# Redesigning a minibinder for a pyridoxal phosphate homeostasis protein

The target is the pyridoxal phosphate homeostasis protein from a candidate division Zixibacteria bacterium.

Target sequence: MVDPDKIKSGLSKVNQRIYKALEKAGRRDDEVTLVGVTKTFPPEYLTIAIECGLTEIGENRVQEFEAKKPKVKGRARWHLIGHLQSNKVKKAIELFDIIQSVDSYKLAKEISKRADGDFEILIQVNSSGEESKFGLEMDGAEEEILKIAELGNIRIMGLMTIGRFVEDETLIRKSFAPVKEMFEELKKYESDRFKMVHLSMGMSSDFELAIEEGANMVRIGSLIFGSRG

Starting binder: ELSEEEKYRRAMLPLARELIRERIKNFLERTRREQGEGPSAEALEAYLASLLLTANEHFDGVTDEDLEEIMRDAVEELQ

Predicted complex (target, then binder):
């Protein structure tokens, strides 16, 4: 049985830590979008989170969300934040409002072919080196992103990255800072269908550091919802 | 032929094993350095529970059962 007070408390604590991180970073007047990550939780958790004021929800798997979405009450902006197979693109576009995990021209082209209007995406970049086999390599990423931007039926709204899985704060920051730099440099190419609006980086263990390095969207699961059960 | 989900999981498992082992190793070494001895069973259990939640978020496609086995193996090796 899901405990609404646990979810409400988790959201409150995360929001407080976001505010503190913004204050520490000298970004007191900025906003950070909280994407609640609901993978492996039943639809009741999503309904309760929405009732508690969560407006952005992320899921990792198309098939899982396809089964859950009809059972969720309320409205949220739906993010696909996990790896997307090309053969699931049509269904993903039907279920989600934005895909954060676009990491190849091939995947972007499939989205372009299936979308019936500009579909919002973020480009996932690999800032962790050998810790991930996914995401555009940072070296050469700008050129690839601009090539993707030429595709029709998509709107690039920013970048996404996953920080390093280490405890050393300096190394964690090194996985975020270059992506912020790229995000700012890409602004000189902005157009109707290419805007650097969202810098999605930071999860439960590193979101404060990501905010200090310039994140404006964070993806938090366990701190809101607790352990899977 | 393997599903794309299973291909992704298989690619992530060795990386998860390596990185989680390193995290546990560092925790054990840090505890010994700061406290003069290894962690209590309670402290280790609390650390591993917290690590599981973090790892679950980070290593998408790797199950909690995979992660728990990885952690158990690492503790047995390193203690």
């Amino acid at each position: 049985m899901v405990d609404p007070d646990k979810i409400k408390s988790g959201l409150s604590k995360v929001n407080q830590r976001i505010y503190k991180a913004l204050e520490k970073a000298g970004r007191r007047d900025d906003e950070v979008t909280l994407v609640g990550v609901t993978k492996t939780f039943p639809p009741e958790y999503l309904t309760i989170a929405i009732e508690c004021g969560l407006t952005e929800i992320g899921e990792n798997r198309v098939q899982e969300f396809e089964a859950k979405k009809p059972k969720v009450k309320g409205r949220a902006r739906w993010h696909l934040i996990g790896h997307l197979q090309s053969n699931k693109v049509k269904k993903a576009i039907e279920l989600f409002d934005i895909i954060q995990s676009v990491d190849s021209y091939k995947l972007a082209k499939e989205i372009s072919k299936r979308a019936d209007g500009d579909f919002e995406i973020l480009i996932q970049v690999n800032s962790s080196g050998e810790e991930s086999k996914f995401g555009l390599e940072m070296d050469g990423a700008e050129e690839e992103i601009l090539k993707i931007a030429e595709l029709g039926n998509i709107r690039i709204m920013g970048l996404m990255t996953i920080g390093r899985f280490v405890e050393d704060e300096t190394l964690i920051r090194k996985s975020f800072a270059p992506v912020k730099e790229m995000f700012e440099e890409l602004k000189k190419y902005e157009s109707d269908r290419f805007k650097m609006v969202h810098l999605s980086m930071g999860m439960s263990s590193d979101f404060e550091l990501a905010i200090e390095e310039g994140a404006n969207m964070v993806r938090i699961g366990s701190l809101i919802f607790g352990s899977r059960g | 032929e393997l599903s794309e989900e299973e291909k992704y999981r298989r690619a992530m498992l060795p990386l998860a094993r390596e990185l989680i082992r390193e995290r546990i190793k560092n925790f054990l070494e840090r505890t010994r350095r700061e406290q003069g001895e290894g962690p209590s069973a309670e402290a280790l259990e609390a650390y591993l529970a917290s690590l599981l939640l973090t790892a679950n978020e980070h290593f998408d496609g790797v199950t909690d059962e995979d992660l728990e086995e990885i952690m158990r193996d690492a503790v047995e090796e390193l203690q």

Every structure and every effect on binding described here was computed, and none was measured in an experiment.

1. The first candidate was R23V+D60N. The binder's R23, in helix 1, lay against target F165, V166 and E167 and formed a salt bridge with E167, while its loop residue D60 paired with target K39 and R61. Compared with the starting design, the candidate showed a predicted loss of affinity. V23 reached only F165, and N60 merely brushed the target. Both swaps removed a charge that had an opposite partner, so either could have been responsible. The starting design remained the running best.

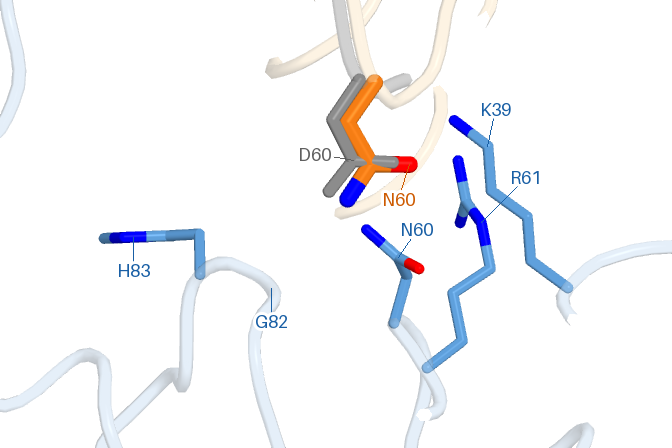
D60N near target K39, N60, R61 and H83, with the old side chain in gray, the new one in orange and target residues in blue. In every panel, a dashed line is a polar contact in that particular model; the text follows the consensus of the predictions, so the two can differ.

2. R23Q+T54Q+D60P changed the same two charged residues along with T54, which rested on target F165 and S205 from helix 2. Relative to the running best, it was predicted to bind far worse. Q23 lost E167, Q54 lost F165, and P60 hardly met the target. The binder's Y47 and A55 also lost their contacts with E167 and F165, suggesting a broad loosening around that target loop.

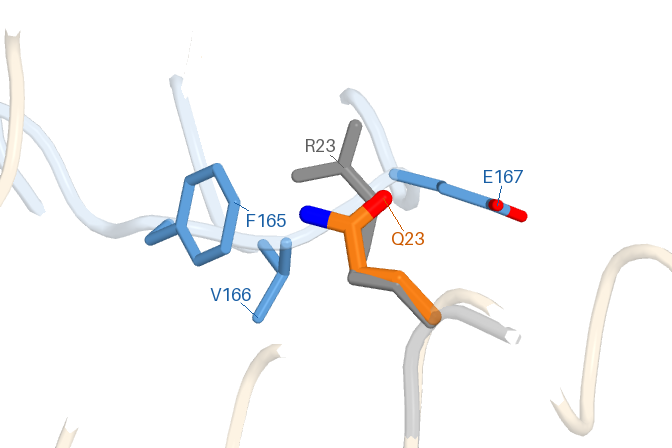
R23Q beside target F165, V166 and E167.

3. In I20M+H58E+D60Q, the binder's I20 and H58 had both leaned on target F165, H58 also touched M203, and D60 had supplied the salt bridges to K39 and R61. The binder was now predicted to bind much less readily, and no reliable bound structure emerged. Placing a carboxylate between phenylalanine and methionine may have been costly, though the other swaps could have mattered as much.

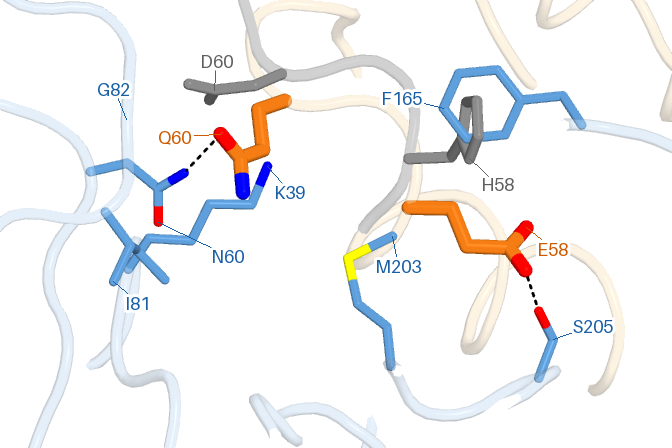
D60Q and H58E with target K39, N60, F165 and M203.

4. Next came Y8K+L19P+D64E. In helix 1, Y8 sat against target H83 and F134, and L19 against E131 and F165; D64, in helix 3, had no lasting contact. Next to the running best, this variant was predicted to bind worse. K8 kept the tyrosine's partners, but P19 touched only F165. Contacts shifted along the helix, with I20 leaving F165 and R23 trading its salt bridge for a hydrogen bond to the backbone of target V166. Proline disrupts helical hydrogen bonding, making it a plausible cause.

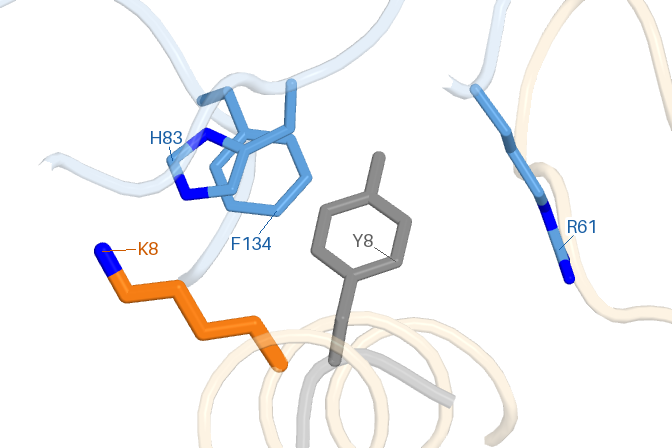
Y8K beside target R61, H83 and F134.

5. Y8T+L53T+A55H replaced the tyrosine on target H83 and F134 and two helix 2 residues: L53, which lay on target S222 and S227, and A55, which met F165. The swaps sharply reduced predicted affinity, and the complex could not be modelled with confidence. One possibility is that histidine was too bulky for a space that had held only a methyl group.

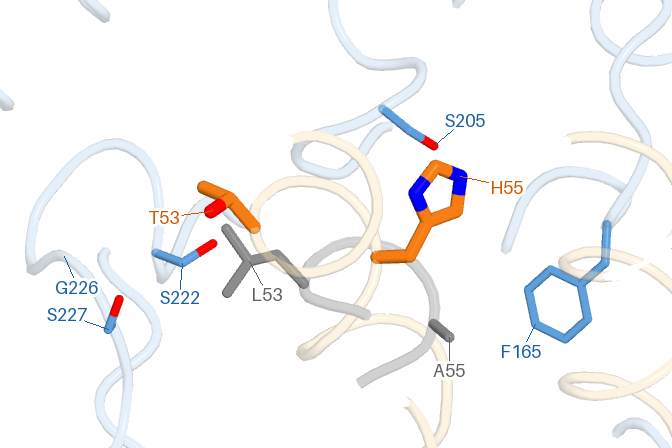
L53T and A55H near target F165, S205, S222 and S227.

6. Y8Q+L53R+E57R again altered the binder's Y8 and L53, together with E57. That helix 2 glutamate hydrogen-bonded to the backbone of target S204, G221 and S222 and to both serine side chains. Carrying these swaps, the binder was expected to be far weaker than the running best, and it had no dependable placement on the target. Backbone NH groups and hydroxyls make a good cradle for an anion, and arginine likely suited it poorly.

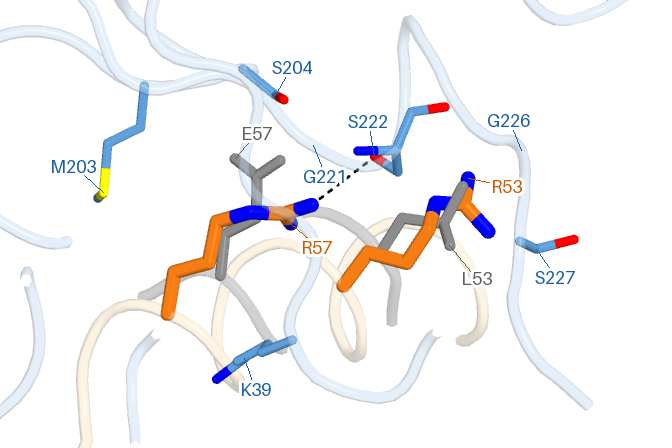
E57R and L53R with target S204, G221, S222 and S227.

7. E22R+E65P changed two binder residues, in helices 1 and 3, that had no consistent contact with the target. In comparison to the running best, the candidate showed a gain in predicted affinity. P65 still made no steady contact, R22 lay near the like-charged target R164, and the binder's Y8 picked up target R61. These contacts did not readily explain the gain. Both swaps were carried forward in the new running best.

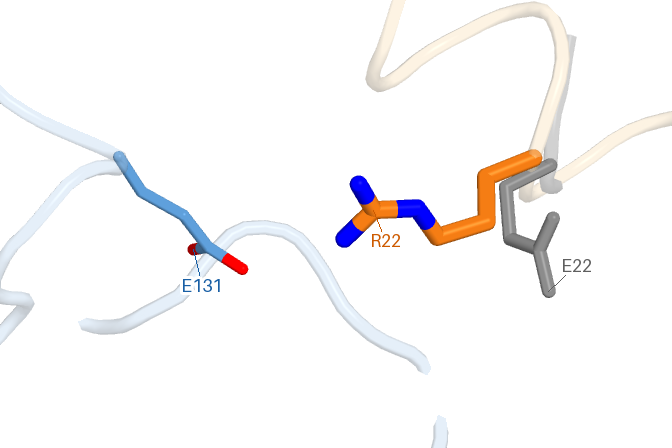
E22R near target E131.

8. In R30I+E57Q+F59E, the binder's R30 had formed a salt bridge with target E167, E57 had occupied the serine and glycine cradle, and the loop residue F59 had rested on F165. Relative to the running best, this candidate was expected to bind much worse, and its bound position was uncertain. Glutamine keeps glutamate's shape without its charge, hinting that the cradle needs an anion. Losing a salt bridge and an aromatic contact at the same time left that unproven.

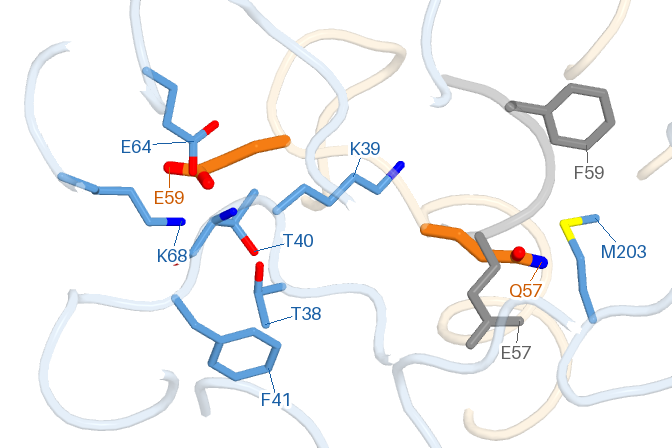
E57Q and F59E laid onto the earlier design's pose, with target K39, T40, F41 and M203.

9. L19M+E57Y+H58M replaced the cradled E57 and two binder residues touching target F165, of which L19 also touched E131. The binder was predicted to bind far less readily, again without a trustworthy structure. Tyrosine is neutral and much bulkier than glutamate, so it probably could not reproduce the hydrogen bonds. All three replacements of E57 had now accompanied a large predicted loss, although none came alone.

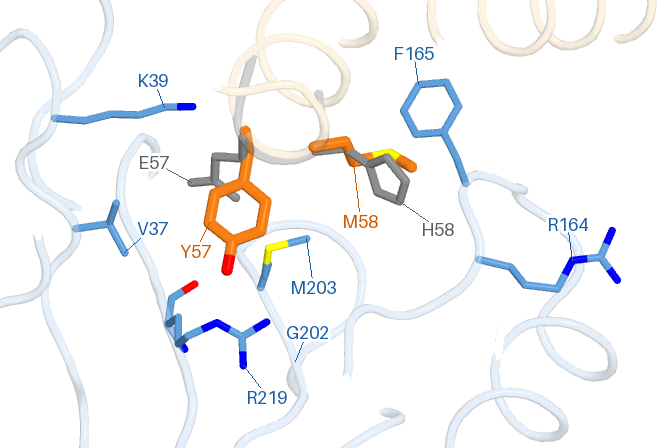
E57Y and H58M laid onto the earlier design's pose, with target K39, F165, M203 and R219.

10. E4D+L51G+A55R changed the binder's E4, which touched target Q85, and L51 and A55, which both met F165. Next to the running best, the variant was predicted to bind far worse, and no convincing complex was found. Glycine removes a hydrophobic side chain and tends to destabilize helices. Arginine at 55, like histidine before it, may have crowded a tight spot.

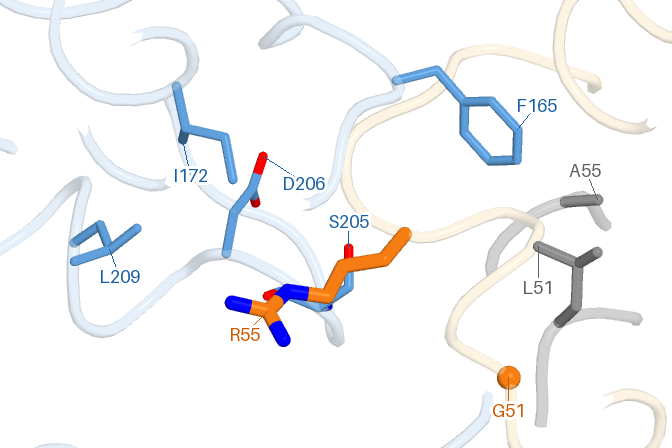
A55R and L51G laid onto the earlier design's pose, with target F165, I172, S205 and D206.

11. R30E+D60I swapped out two salt-bridging binder residues: R30, paired with target E167, and D60, paired with K39 and R61. The combination reduced predicted affinity. E30 made no lasting contact, I60 settled against target N60 and G82, and the binder's Y8 lost R61. The new packing apparently did not make up for the missing charge pairs.

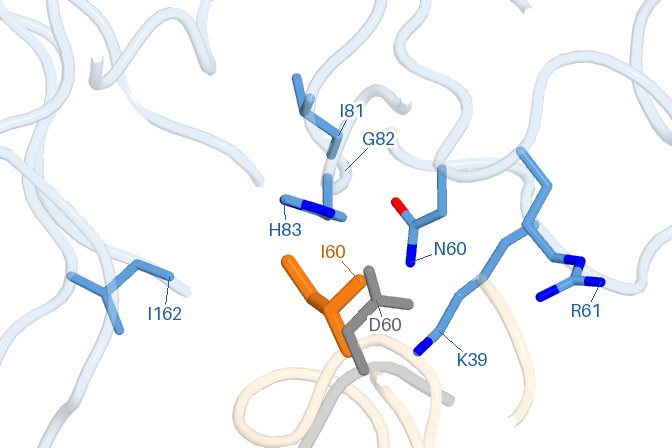
D60I among target K39, N60, R61, G82 and H83.

12. Y8A+R23L removed the binder's ring against target R61, H83 and F134, and its arginine along F165, V166 and E167. Carrying both swaps, the binder was predicted to be about as strong as the running best. A8 only grazed R61, while L23 still lay on F165 and E167 without a salt bridge. Neither the tyrosine nor this charge seemed essential, which made them less likely explanations for the earlier losses. The swaps were not kept.

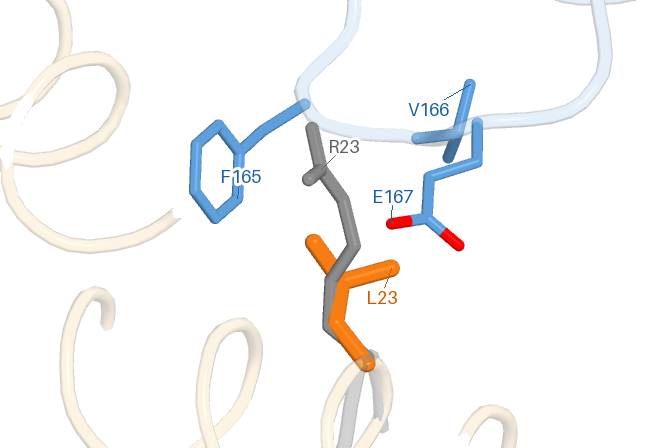
R23L beside target F165, V166 and E167.

13. In L15H+L53D+T54E, the binder's L15 had touched target E131, L53 had lain on S222 and S227, and T54 on F165 and S205. Compared with the running best, the candidate showed higher predicted affinity. H15 hydrogen-bonded to the backbone of E131 and also reached K133. D53 and E54 kept the old packing and added hydrogen bonds to S227 and S205, respectively. Matching polar target groups with polar partners probably helped, though no single swap could be credited. Polarity alone seemed insufficient, since threonine or arginine at 53 and glutamine at 54 had appeared in much weaker predictions. All three swaps joined the running best.

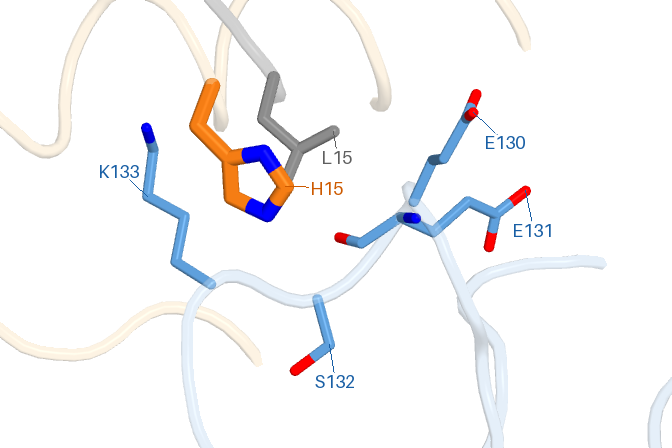
L15H beside target E130, E131, S132 and K133.

14. N56S+D60G+G61M changed the end of helix 2 and the following loop. The binder's N56 hydrogen-bonded to target K39 through its backbone and also bonded to and lay against R228. D60 now engaged target N60, R61 and the H83 backbone, while G61 had no steady partner. Relative to the running best, the candidate was predicted to bind worse. S56 held K39 but lost R228, G60 scarcely touched the target, and M61 rested on target R61, which the binder's Y8 no longer reached. The lost polar contacts may have outweighed the methionine's packing.

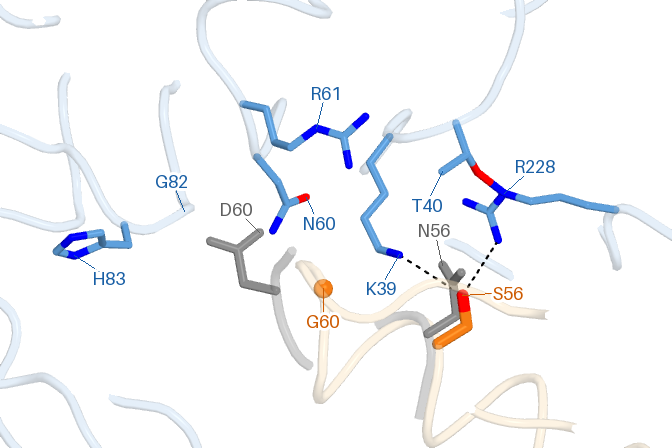
D60G and N56S with target K39, N60, R61, H83 and R228.

15. N56S+G61M repeated the swaps of the K39- and R228-binding asparagine and the loop glycine, leaving the binder's D60 intact. The binder was still predicted to bind less readily than the running best, so D60G was not needed for a loss. S56 hydrogen-bonded to both target residues but no longer packed against R228. M61 only skimmed the target, and Y8 again lost target R61. The shorter serine or the loss of glycine's flexibility could have been responsible.

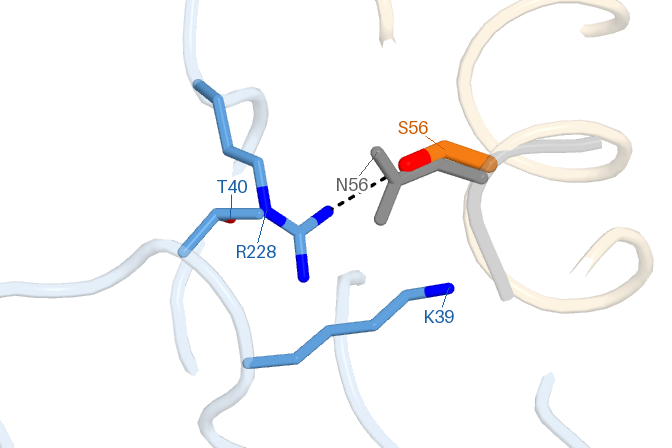
N56S near target K39, T40 and R228.

16. H15R+F59L replaced the binder's histidine on target E131 and K133, and its phenylalanine, which touched F165 and bonded to K39 through its backbone. Next to the running best, the variant was predicted to bind worse. R15 hydrogen-bonded to the backbone of E130 and E131 but left K133, and L59 kept F165 but lost K39. The binder's E57 and D60 also lost hydrogen bonds to target S222 and N60, suggesting that the region around position 59 had shifted.

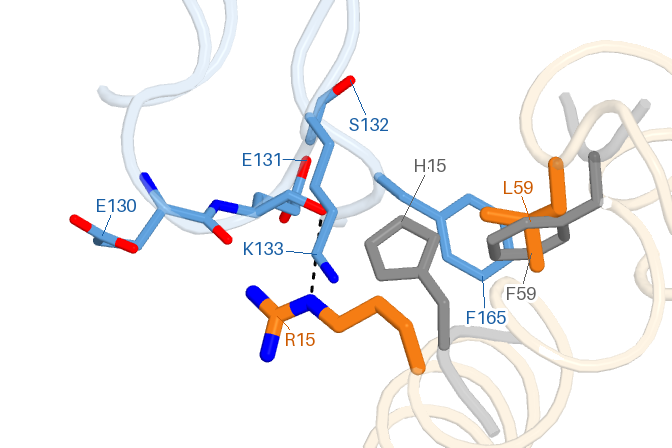
H15R and F59L with target E130, E131, K133 and F165.

17. In M12P+R23K+D64N, the binder's M12 had rested on target K133 and F134, R23 had formed its salt bridge with E167, and D64 had barely reached R228. The swaps greatly reduced predicted affinity. K23 and N64 hydrogen-bonded to the backbone of target V166 and R228, respectively, but the salt bridge disappeared and P12 lost steady contact. Further along helix 1, H15 lost its hydrogen bond and L19 left E131. Since leucine had been tolerated at 23, distortion of the helix by proline was the likelier explanation.

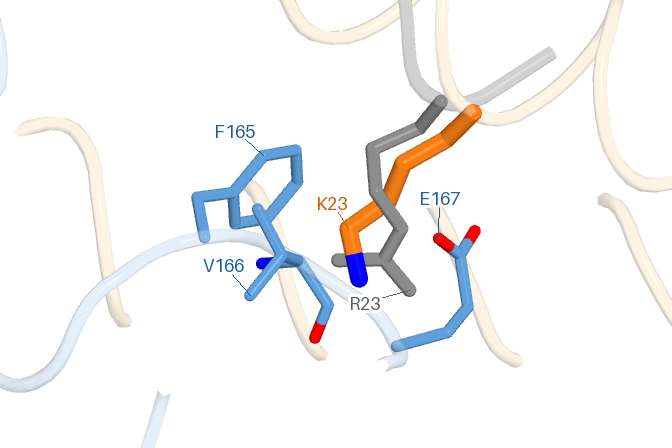
R23K beside target F165, V166 and E167.

The best design overall was candidate 13, which carried L15H+E22R+L53D+T54E+E65P relative to the start. Its interface was confidently predicted, and in that model the binder's R22 formed a salt bridge with target E131.

Final binder: ELSEEEKYRRAMLPHARELIRRRIKNFLERTRREQGEGPSAEALEAYLASLLDEANEHFDGVTDPDLEEIMRDAVEELQ

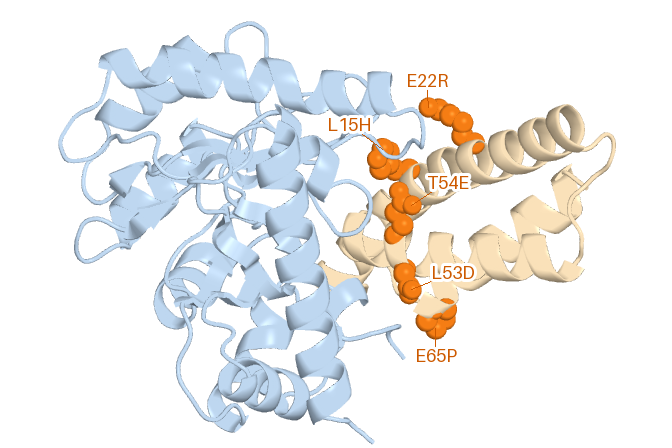
The whole final complex, with the target in pale blue, the binder in pale orange and side chains that differ from the start as orange spheres.

What does this target want? Because swaps always came in groups, preferences at individual positions are inferences. The predictions most clearly favor glutamate at binder position 57, cradled by target S204, G221 and S222, with acidic residues at 53 and 54 to accept hydrogen bonds from S227 and S205. They also favor close packing around target F165 from the binder's L19, I20, L51, H58 and F59, with a small alanine at 55.

Around that core, the models favor aspartate at binder position 60 facing target R61, asparagine at 56 against R228, glycine at 61, histidine at 15 beside E131 and arginine at 30 paired with E167. Positions 8 and 23 look more forgiving, having accepted alanine and leucine together. The predictions argue against neutralizing or reversing the charge at 57, adding bulk at 55, stripping side chains away from target F165 and putting proline within helix 1.